The target was a DUF2922 domain-containing protein from Clostridium.

Target sequence: MIERTARMAFKDVAGKKTNLTIKDVKQDVLDADISALMNSVITNKLLQTESGDLIEMLEAHVITKETKKVDL

Starting antibody Fv, with the heavy chain (HC) and light chain (LC) each numbered sequentially: VH: EVQLVQSGAEVKKPGESLKISCKGSGYDFSKYMMGWVRQMPGKGLEWMGDINDYFSLITYSEKFKVQVTISADKSISTAYLQWSSLKASDTAMYYCARHNSSLLDGTLLGFAYWGQGTLVTVSS VL: DIVMTQTPLSLSVTPGQPASISCRSSQSLLYSNGYTPVHWYLQKPGQSPQLLIYKVSNRASGVPDRFSGSGSGTDFTLKISRVEAEDVGVYYCSQLRGFTTTFGQGTKVEIK

A model of the two together, with the target as the first chain:
């Protein structure tokens, strides 16, 4: 079984970091579209910290976990 | 033209499961946020949650996150709202609604398109 | 969750007269760039809601210019400069923050 998680890191106005994490990301999601989503989060102010707005995308990772059943 | 067409009215008993649908047409279904909104008889609007199918991004209202499941099937441009066990207090009108802009481009400007509603009646 | 509180909950208005509806948020919705995701909807009797005003003050397509929105921070106002019979229904404000939408309780507008 393959599980994909997108983890997107942002910085707020005070320099604090926060993440947006999406589980079960489909294989056909493009890196450019993840970047566009991060930009949308900033532009549309979809996510904040206690310190305020997000102003900068820092990094993003797509983490793939493969679980294989072992025949016993 | 953007259209949201919902499944028909439902009459159910407490404890039964239910899955209602909202078919979107006239746009790229998977790229937009689609929301579900409840309106109890004589009451106001309550947001239940949103889905963006392309990213598998699902956000629930805290009130509803353990009561319903929101899902979508991109292949038939359809979003779903599902209960595993209905209660009489689930009697309401349920609307689907789409945000004005794609999540990938443009400013999210509220729910610009609404389905016709699905009346769900849950009674003993 | 951010609570949106509308006042009044009911209005009875003589045709041709102005109406004003207030919406107050439990937290400031002012962001560093001035962006404020406050929207207004009208639900006419027996109909689905329709978007009237988005982003505080912008009229949606097809909405007459007698509708206007204003406000910032925690206090927002929808005004109807001259109420017409077709304007009856329930008006809702809403906000979007933290991927979470909340609606006000609604303001019923009637003609007297």
């Amino acid at each position: 079984m393959i599980e994909r998680t997108a983890r997107m890191a942002f910085k707020d106005v005070a320099g604090k970091k926060t993440n947006l994490t999406i589980k079960d990301v489909k294989q056909d999601v493009l890196d450019a579209d993840i970047s566009a989503l991060m930009n949308s989060v900033i532009t549309n102010k979809l996510l904040q910290t206690e310190s305020g707005d997000l102003i900068e995308m820092l990094e993003a990772h797509v983490i793939t976990k493969e679980t294989k059943k072992v025949d016993l | 033209e953007v259209q949201l067409v919902q499944s028909g009215a439902e009459v159910k008993k407490p404890g039964e499961s239910l899955k209602i649908s909202c078919k979107g047409s006239g746009y790229d279904f998977s790229k937009y946020m689609m929301g579900w909104v409840r309106q109890m008889p004589g009451k106001g609007l309550e947001w239940m949650g949103d889905i963006n199918d392309y990213f598998s991004l699902i956000t629930y209202s805290e009130k509803f996150k353990v009561q319903v499941t929101i899902s979508a099937d991109k292949s038939i441009s359809t979003a779903y709202l599902q209960w595993s066990s209905l209660k009489a207090s689930d009697t309401a009108m349920y609307y689907c609604a789409r945000h004005n802009s794609s999540l990938l481009d443009g400013t999210l400007l509220g729910f610009a398109y609404w389905g016709q509603g699905t009346l769900v009646t849950v009674s003993s | 969750d951010i609570v949106m509180t509308q006042t009044p909950l009911s209005l009875s208005v003589t045709p041709g007269q102005p109406a004003s509806i207030s919406c107050r948020s439990s937290q400031s919705l002012l962001y560093s760039n001035g962006y404020t995701p406050v929207h207004w909807y009208l639900q006419k009797p027996g109909q689905s809601p329709q978007l009237l005003i988005y982003k505080v003050s912008n009229r949606a397509s097809g909405v007459p210019d007698r509708f206007s929105g204003s406000g910032s921070g925690t206090d927002f106002t929808l005004k109807i400069s001259r109420v017409e019979a077709e304007d009856v229904g329930v008006y809702y404000c809403s906000q979007l923050r933290g991927f979470t939408t909340t609606f006000g309780q609604g303001t019923k507008v009637e003609i007297k």

All structures and effects on binding described here were computed, and none was measured.

The first mutant, HC D53E/S56N/T107K, was predicted to bind more tightly than the starting antibody. In CDR-H2, the longer HC Glu53 kept the salt bridge to target Lys26 but gave up a backbone hydrogen bond to it. HC Asn56 bonded to the backbone of target Asp24 as the serine had, and HC Lys107, like the threonine, only grazed target Asn44. These contacts did not readily explain the gain. The mutant became the parent sequence.

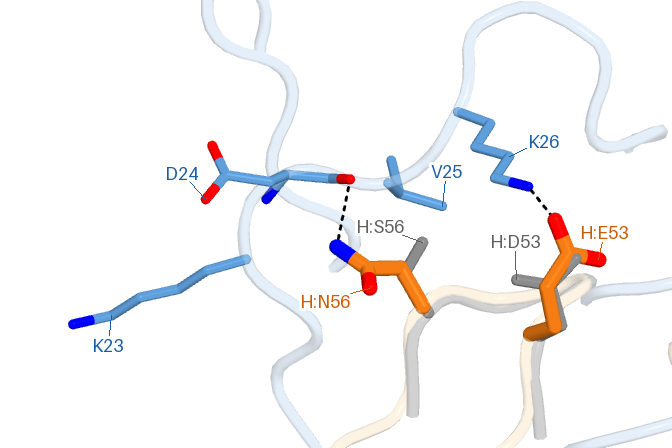
HC S56N/D53E beside target Lys23, Asp24, Val25 and Lys26, with old side chains in gray, new ones in orange and target residues in blue. In every panel, a dashed line is a polar contact in that particular model; the text goes by what most predictions agree on, which may be fewer bonds.

Predicted affinity fell sharply with HC L57I/L104F/G106K. In the parent sequence, HC Leu57 rested on target Ile22, HC Leu104 lay against the target helix at Asp33, Ala36 and Leu37, and the HC Gly106 backbone bonded to target Asn44. The mutant could not be placed reliably on the target, so crowding by the larger CDR-H3 side chains remained only a possibility.

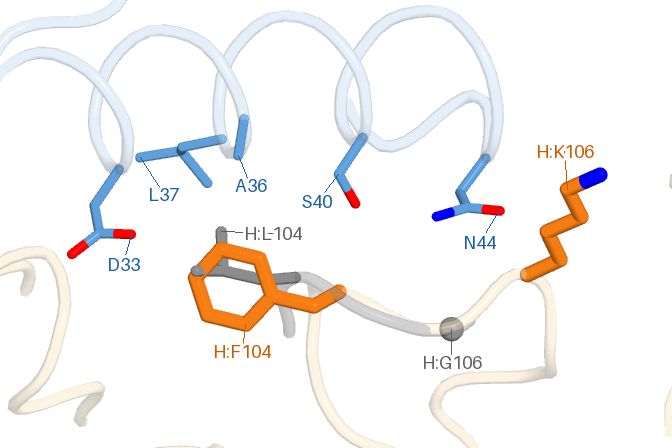
HC L104F/G106K laid onto the parent's pose, near target Asp33, Ala36, Leu37, Ser40 and Asn44.

LC Y31N/L96R left predicted binding about the same. LC Tyr31 had packed against target Lys45 and Gln48, whereas the smaller asparagine hydrogen-bonded to Gln48. Neither leucine nor arginine at LC 96 held a steady contact. The new polar interaction may have offset the lost packing, and the parent sequence was kept.

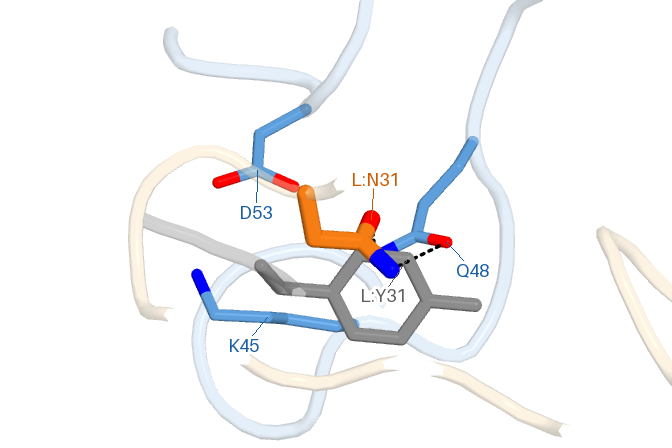
LC Y31N with target Lys45, Gln48 and Asp53.

With HC D105N and LC Y31N/N33D, the modelled interaction got stronger. LC Asn31 this time lay against target Lys45 and Asp53, and HC Asn105 brushed target Ser40 and Asn44, where the aspartate had made no lasting contact. LC Asp33 packed against target Lys45 as the asparagine had, but put a negative charge beside it. That pairing plausibly helped, although its share could not be separated. All three replacements were carried forward.

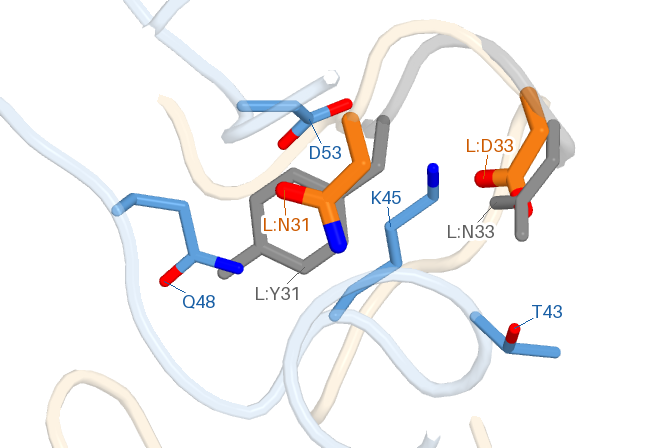
LC Y31N/N33D near target Thr43, Lys45, Gln48 and Asp53.

HC N52V with LC L96R was predicted to improve binding. Unlike the leucine, LC Arg96 in this background reached the backbone of target Asn44 with a hydrogen bond, and the backbone partner of LC Gly98 switched from target Leu46 to Lys45. Arginine suits the exposed carbonyls at the end of a helix, which may explain the gain. HC 52 made no steady contact before or after, but could have acted indirectly. This mutant became the parent sequence.

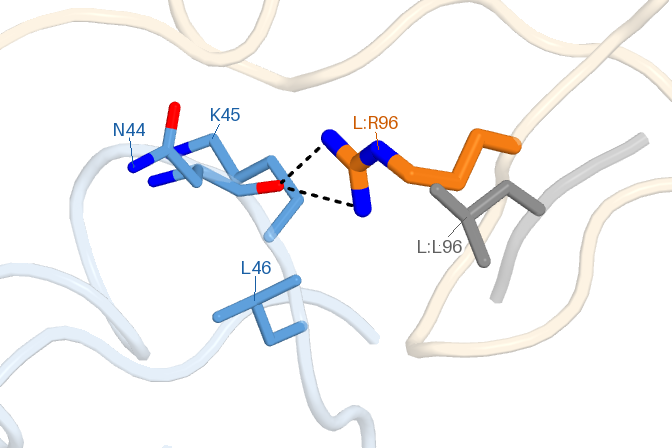
LC L96R alongside target Asn44, Lys45 and Leu46.

The mutant carrying HC Y54F and LC D33N was predicted to bind more weakly. HC Phe54 still covered target Val29 and Asp33, but without the hydroxyl it could not bond to Asp33 or the Leu30 backbone. LC Asp33, which by now formed a salt bridge with target Lys45, gave way to a neutral amide that merely packed there. Either polar loss could have been responsible, and neither replacement was kept.

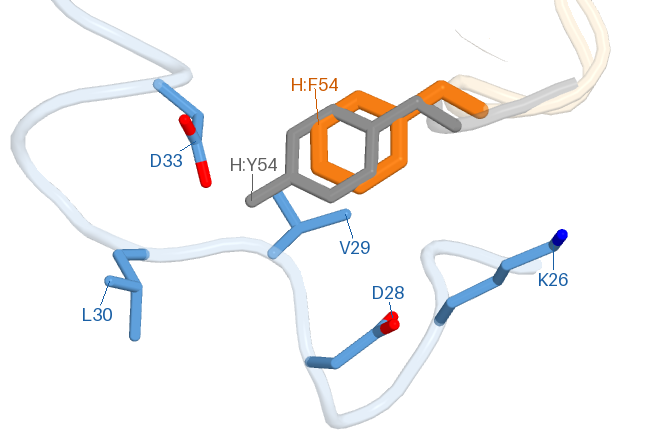
HC Y54F among target Lys26, Asp28, Val29, Leu30 and Asp33.

Combining HC L108F with LC S32G/R96L was predicted to impair binding. HC Leu108 had held target Asn44 through packing and a backbone hydrogen bond, while the phenylalanine hardly reached it. LC Gly32 kept the backbone bond to target Asp53 but lacked the serine hydroxyl that had also engaged it. LC Leu96 traded the bond to the target Asn44 backbone for packing on Leu46. New contacts, including some from HC Leu109, apparently did not compensate.

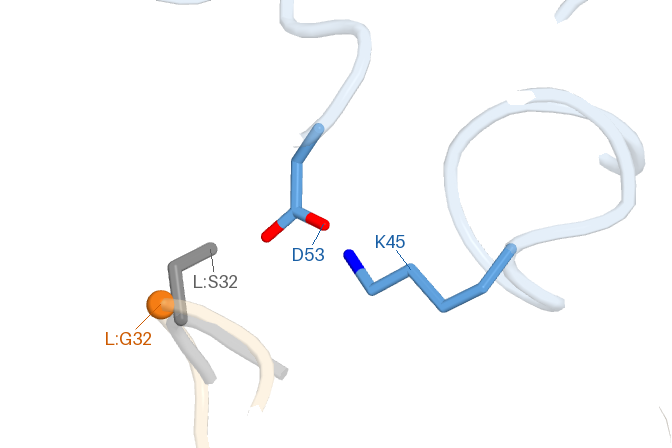
LC S32G next to target Lys45 and Asp53.

The modelled interaction got much weaker with HC L57I and LC Y35N/G98Y. LC Asn35 lost the tyrosine's packing on target Asn44 and Lys45. LC Tyr98 leaned on target Gln48, but the glycine's backbone pairing with Lys45 disappeared, perhaps because that loop geometry needed glycine's flexibility. HC Ile57 kept target Ile22 and added Leu37, although its neighbors HC Tyr54 and Phe55 lost contacts.

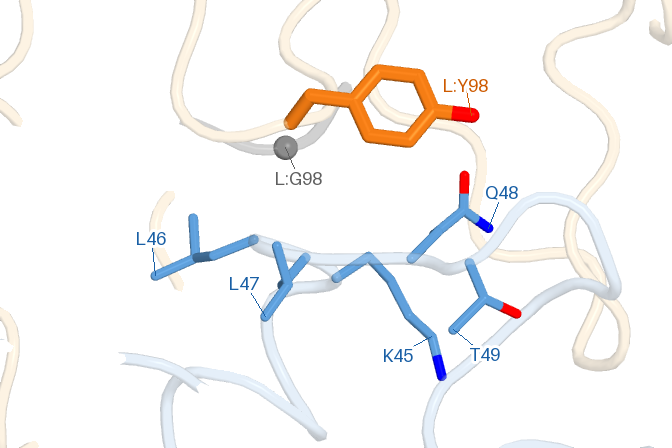
LC G98Y with target Lys45, Leu46, Leu47, Gln48 and Thr49.

HC Y54M/L108Y with LC D33W was predicted to bind far worse. HC Met54 only skimmed the site where the tyrosine had packed and hydrogen-bonded, and HC Tyr108 lost the leucine's hold on target Asn44. LC Trp33 exchanged the salt bridge to target Lys45 for packing on Val13, Gly52 and Asp53. The whole pose shifted, probably because several separate anchors were disturbed together.

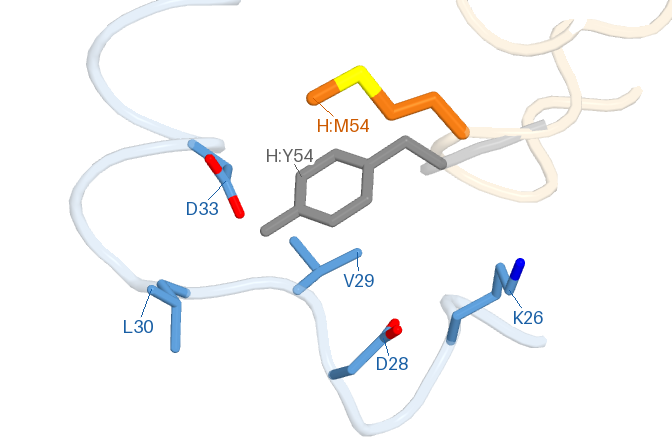
HC Y54M near target Lys26, Asp28, Val29, Leu30 and Asp33.

For HC Y54S/L104W with LC R97N, predicted affinity fell. HC Ser54 retained a hydroxyl but seemed too short to deliver it to target Leu30 and Asp33. HC Trp104 gained a hydrogen bond to target Asp33 while losing Leu37, and LC Asn97 bonded to target Gln48, which the arginine had only grazed. These additions may have been too little to replace the tyrosine ring and the leucine's packing.

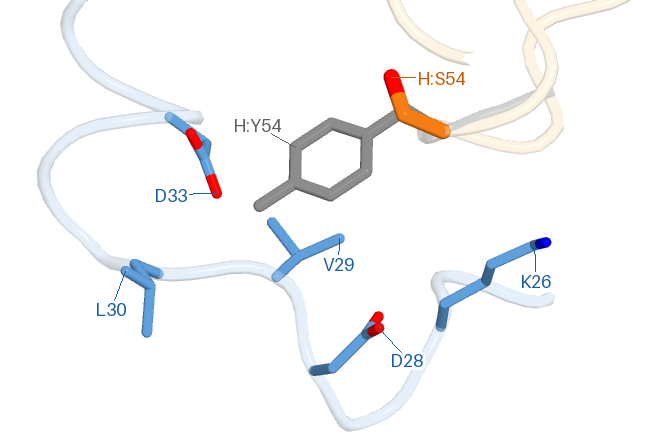
HC Y54S beside target Lys26, Asp28, Val29, Leu30 and Asp33.

The LC Y35W/R96K mutant was predicted to bind about as well as the parent sequence, which stayed in place. LC Trp35 preserved aromatic packing on target Lys45, though not on Asn44. LC Lys96 lost the arginine's bond to the target Asn44 backbone and lightly touched Leu46. That bond therefore looked dispensable, at least with an aromatic ring and a positive charge retained at these positions.

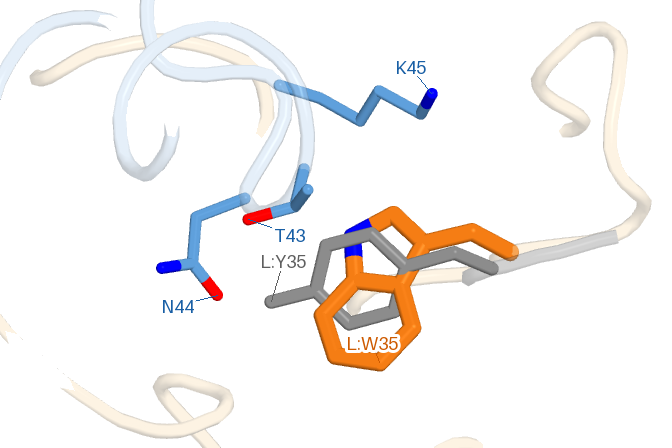
LC Y35W with target Thr43, Asn44 and Lys45.

HC Y54Q/F55L was predicted to impair binding severely. The original rings had together covered target Val29, Asp33, Ile34 and Leu37. HC Gln54 kept only a hydrogen bond to Asp33, and HC Leu55 only the packing on Leu37. The inference was that this largely hydrophobic patch needed broad aromatic surfaces, which a flexible amide and a smaller aliphatic group could not supply.

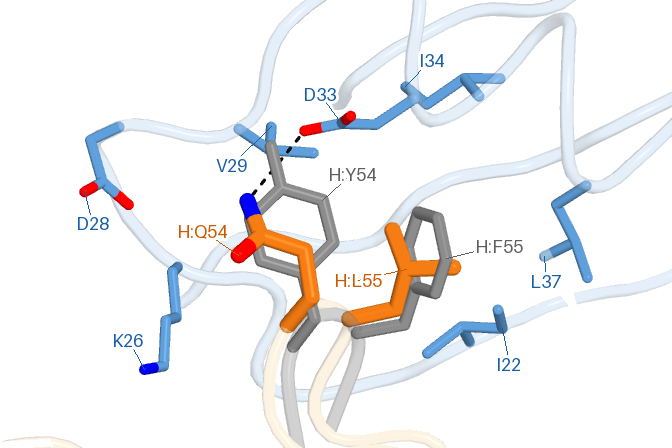
HC Y54Q/F55L among target Ile22, Lys26, Asp28, Val29, Asp33, Ile34 and Leu37.

HC L57F together with LC Y35E weakened the modelled interaction. HC Phe57 reached target Leu20 as well as Ile22, but HC Tyr54 and Phe55 lost part of their grip, suggesting that the ring displaced its neighbors. LC Glu35 might have been expected to pair with target Lys45, yet it made no stable contact where the tyrosine had packed.

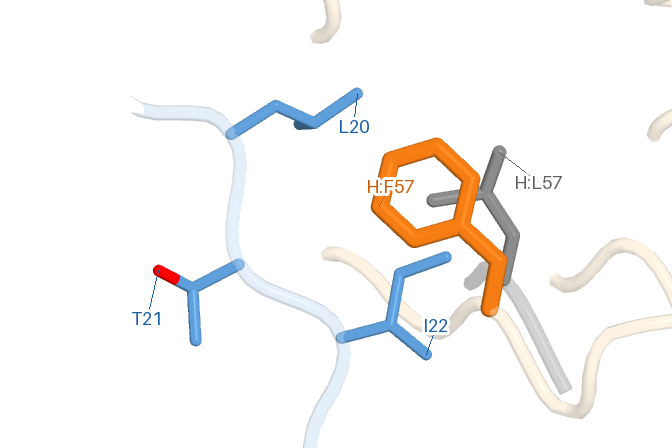
HC L57F next to target Leu20, Thr21 and Ile22.

With HC G106P/K107E and LC R96L, the antibody was predicted to bind worse. HC Pro106 sat against target Ser40 and Asn44 but lost the glycine's backbone bond to Asn44, consistent with proline having no amide hydrogen. HC Glu107 dropped the bond that the parent's lysine made to the target Thr43 backbone, and LC Leu96 again swapped the target Asn44 backbone for Leu46. HC Leu108 also let go of Asn44, so much of the polar network at this helix end was gone.

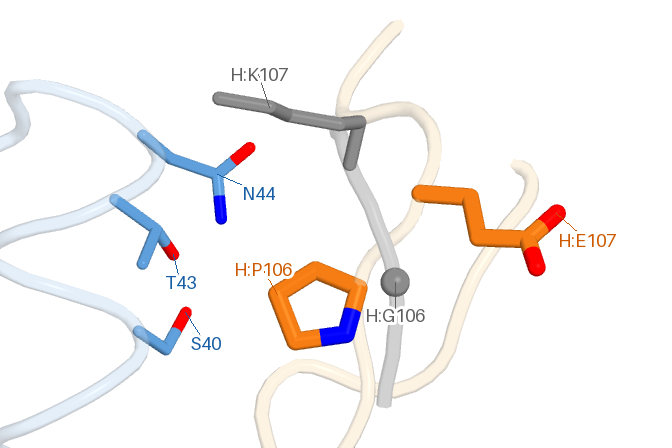
HC G106P/K107E alongside target Ser40, Thr43 and Asn44.

HC L57I/L104Y lowered predicted affinity. HC Tyr104 stayed on target Asp33 and Ala36 but lost Leu37, which HC Ile57 picked up alongside Ile22. As in the earlier mutant where this isoleucine could be placed, HC Tyr54 lost its bond to the target Leu30 backbone and HC Phe55 lost target Ile34. A beta-branched side chain may have distorted CDR-H2, though it was never tested alone.

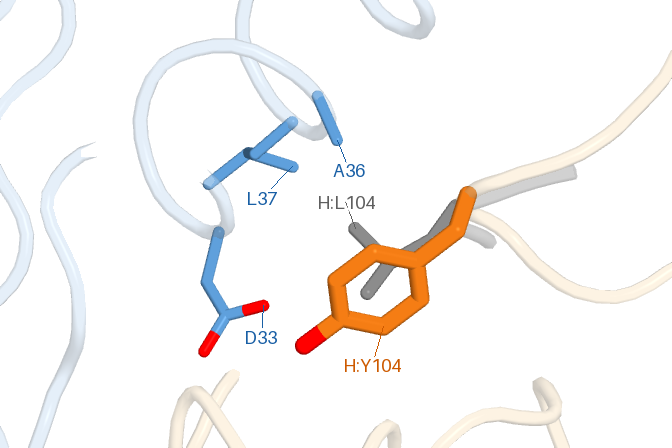
HC L104Y with target Asp33, Ala36 and Leu37.

The best design overall was thus the fifth mutant, which had accumulated HC N52V/D53E/S56N/D105N/T107K and LC Y31N/N33D/L96R. It was predicted to bind far more tightly than the starting antibody, with a confidently modelled interface.

Final sequence: VH: EVQLVQSGAEVKKPGESLKISCKGSGYDFSKYMMGWVRQMPGKGLEWMGDIVEYFNLITYSEKFKVQVTISADKSISTAYLQWSSLKASDTAMYYCARHNSSLLNGKLLGFAYWGQGTLVTVSS VL: DIVMTQTPLSLSVTPGQPASISCRSSQSLLNSDGYTPVHWYLQKPGQSPQLLIYKVSNRASGVPDRFSGSGSGTDFTLKISRVEAEDVGVYYCSQRRGFTTTFGQGTKVEIK

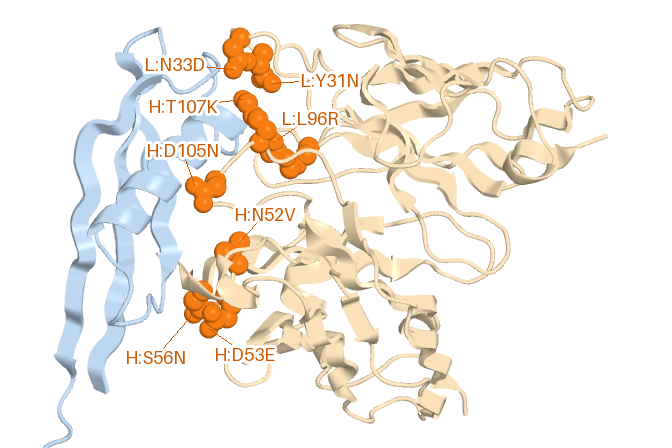
The whole final complex, with the target in pale blue, the antibody in pale orange and side chains that differ from the start as orange spheres.

Against this target, the predictions favored hydrophobic packing along the helix with polar contacts at either end, although replacements always came in groups and single-position preferences remain inferences. In CDR-H2, that meant HC Tyr54, with its ring on target Val29 and Asp33 and its hydroxyl bonded to Asp33 and the Leu30 backbone, beside an aromatic HC Phe55 reaching target Ile34 and Leu37. Leucines at HC 57, 103 and 104 extended the packing over target Ile22, Ala36 and Leu37. Around target Asn44, the favored arrangement used the backbones of HC Gly106 and Leu108, with lysine at HC 107 and a basic residue at LC 96.

The predictions also favored acidic side chains at HC 53 and LC 33, facing target Lys26 and Lys45, an aromatic ring at LC 35 over Lys45, and a hydroxyl at LC 32 for target Asp53. LC Gly98 and Phe99 paired with the target backbone at Lys45 and Leu46. Mutants fared worse when they replaced HC Tyr54, enlarged the glycines at HC 106 or LC 98, removed the ring at LC 35 or the charge at LC 33, or put aromatic or beta-branched residues in place of the interface leucines, even when the new side chain made contacts of its own.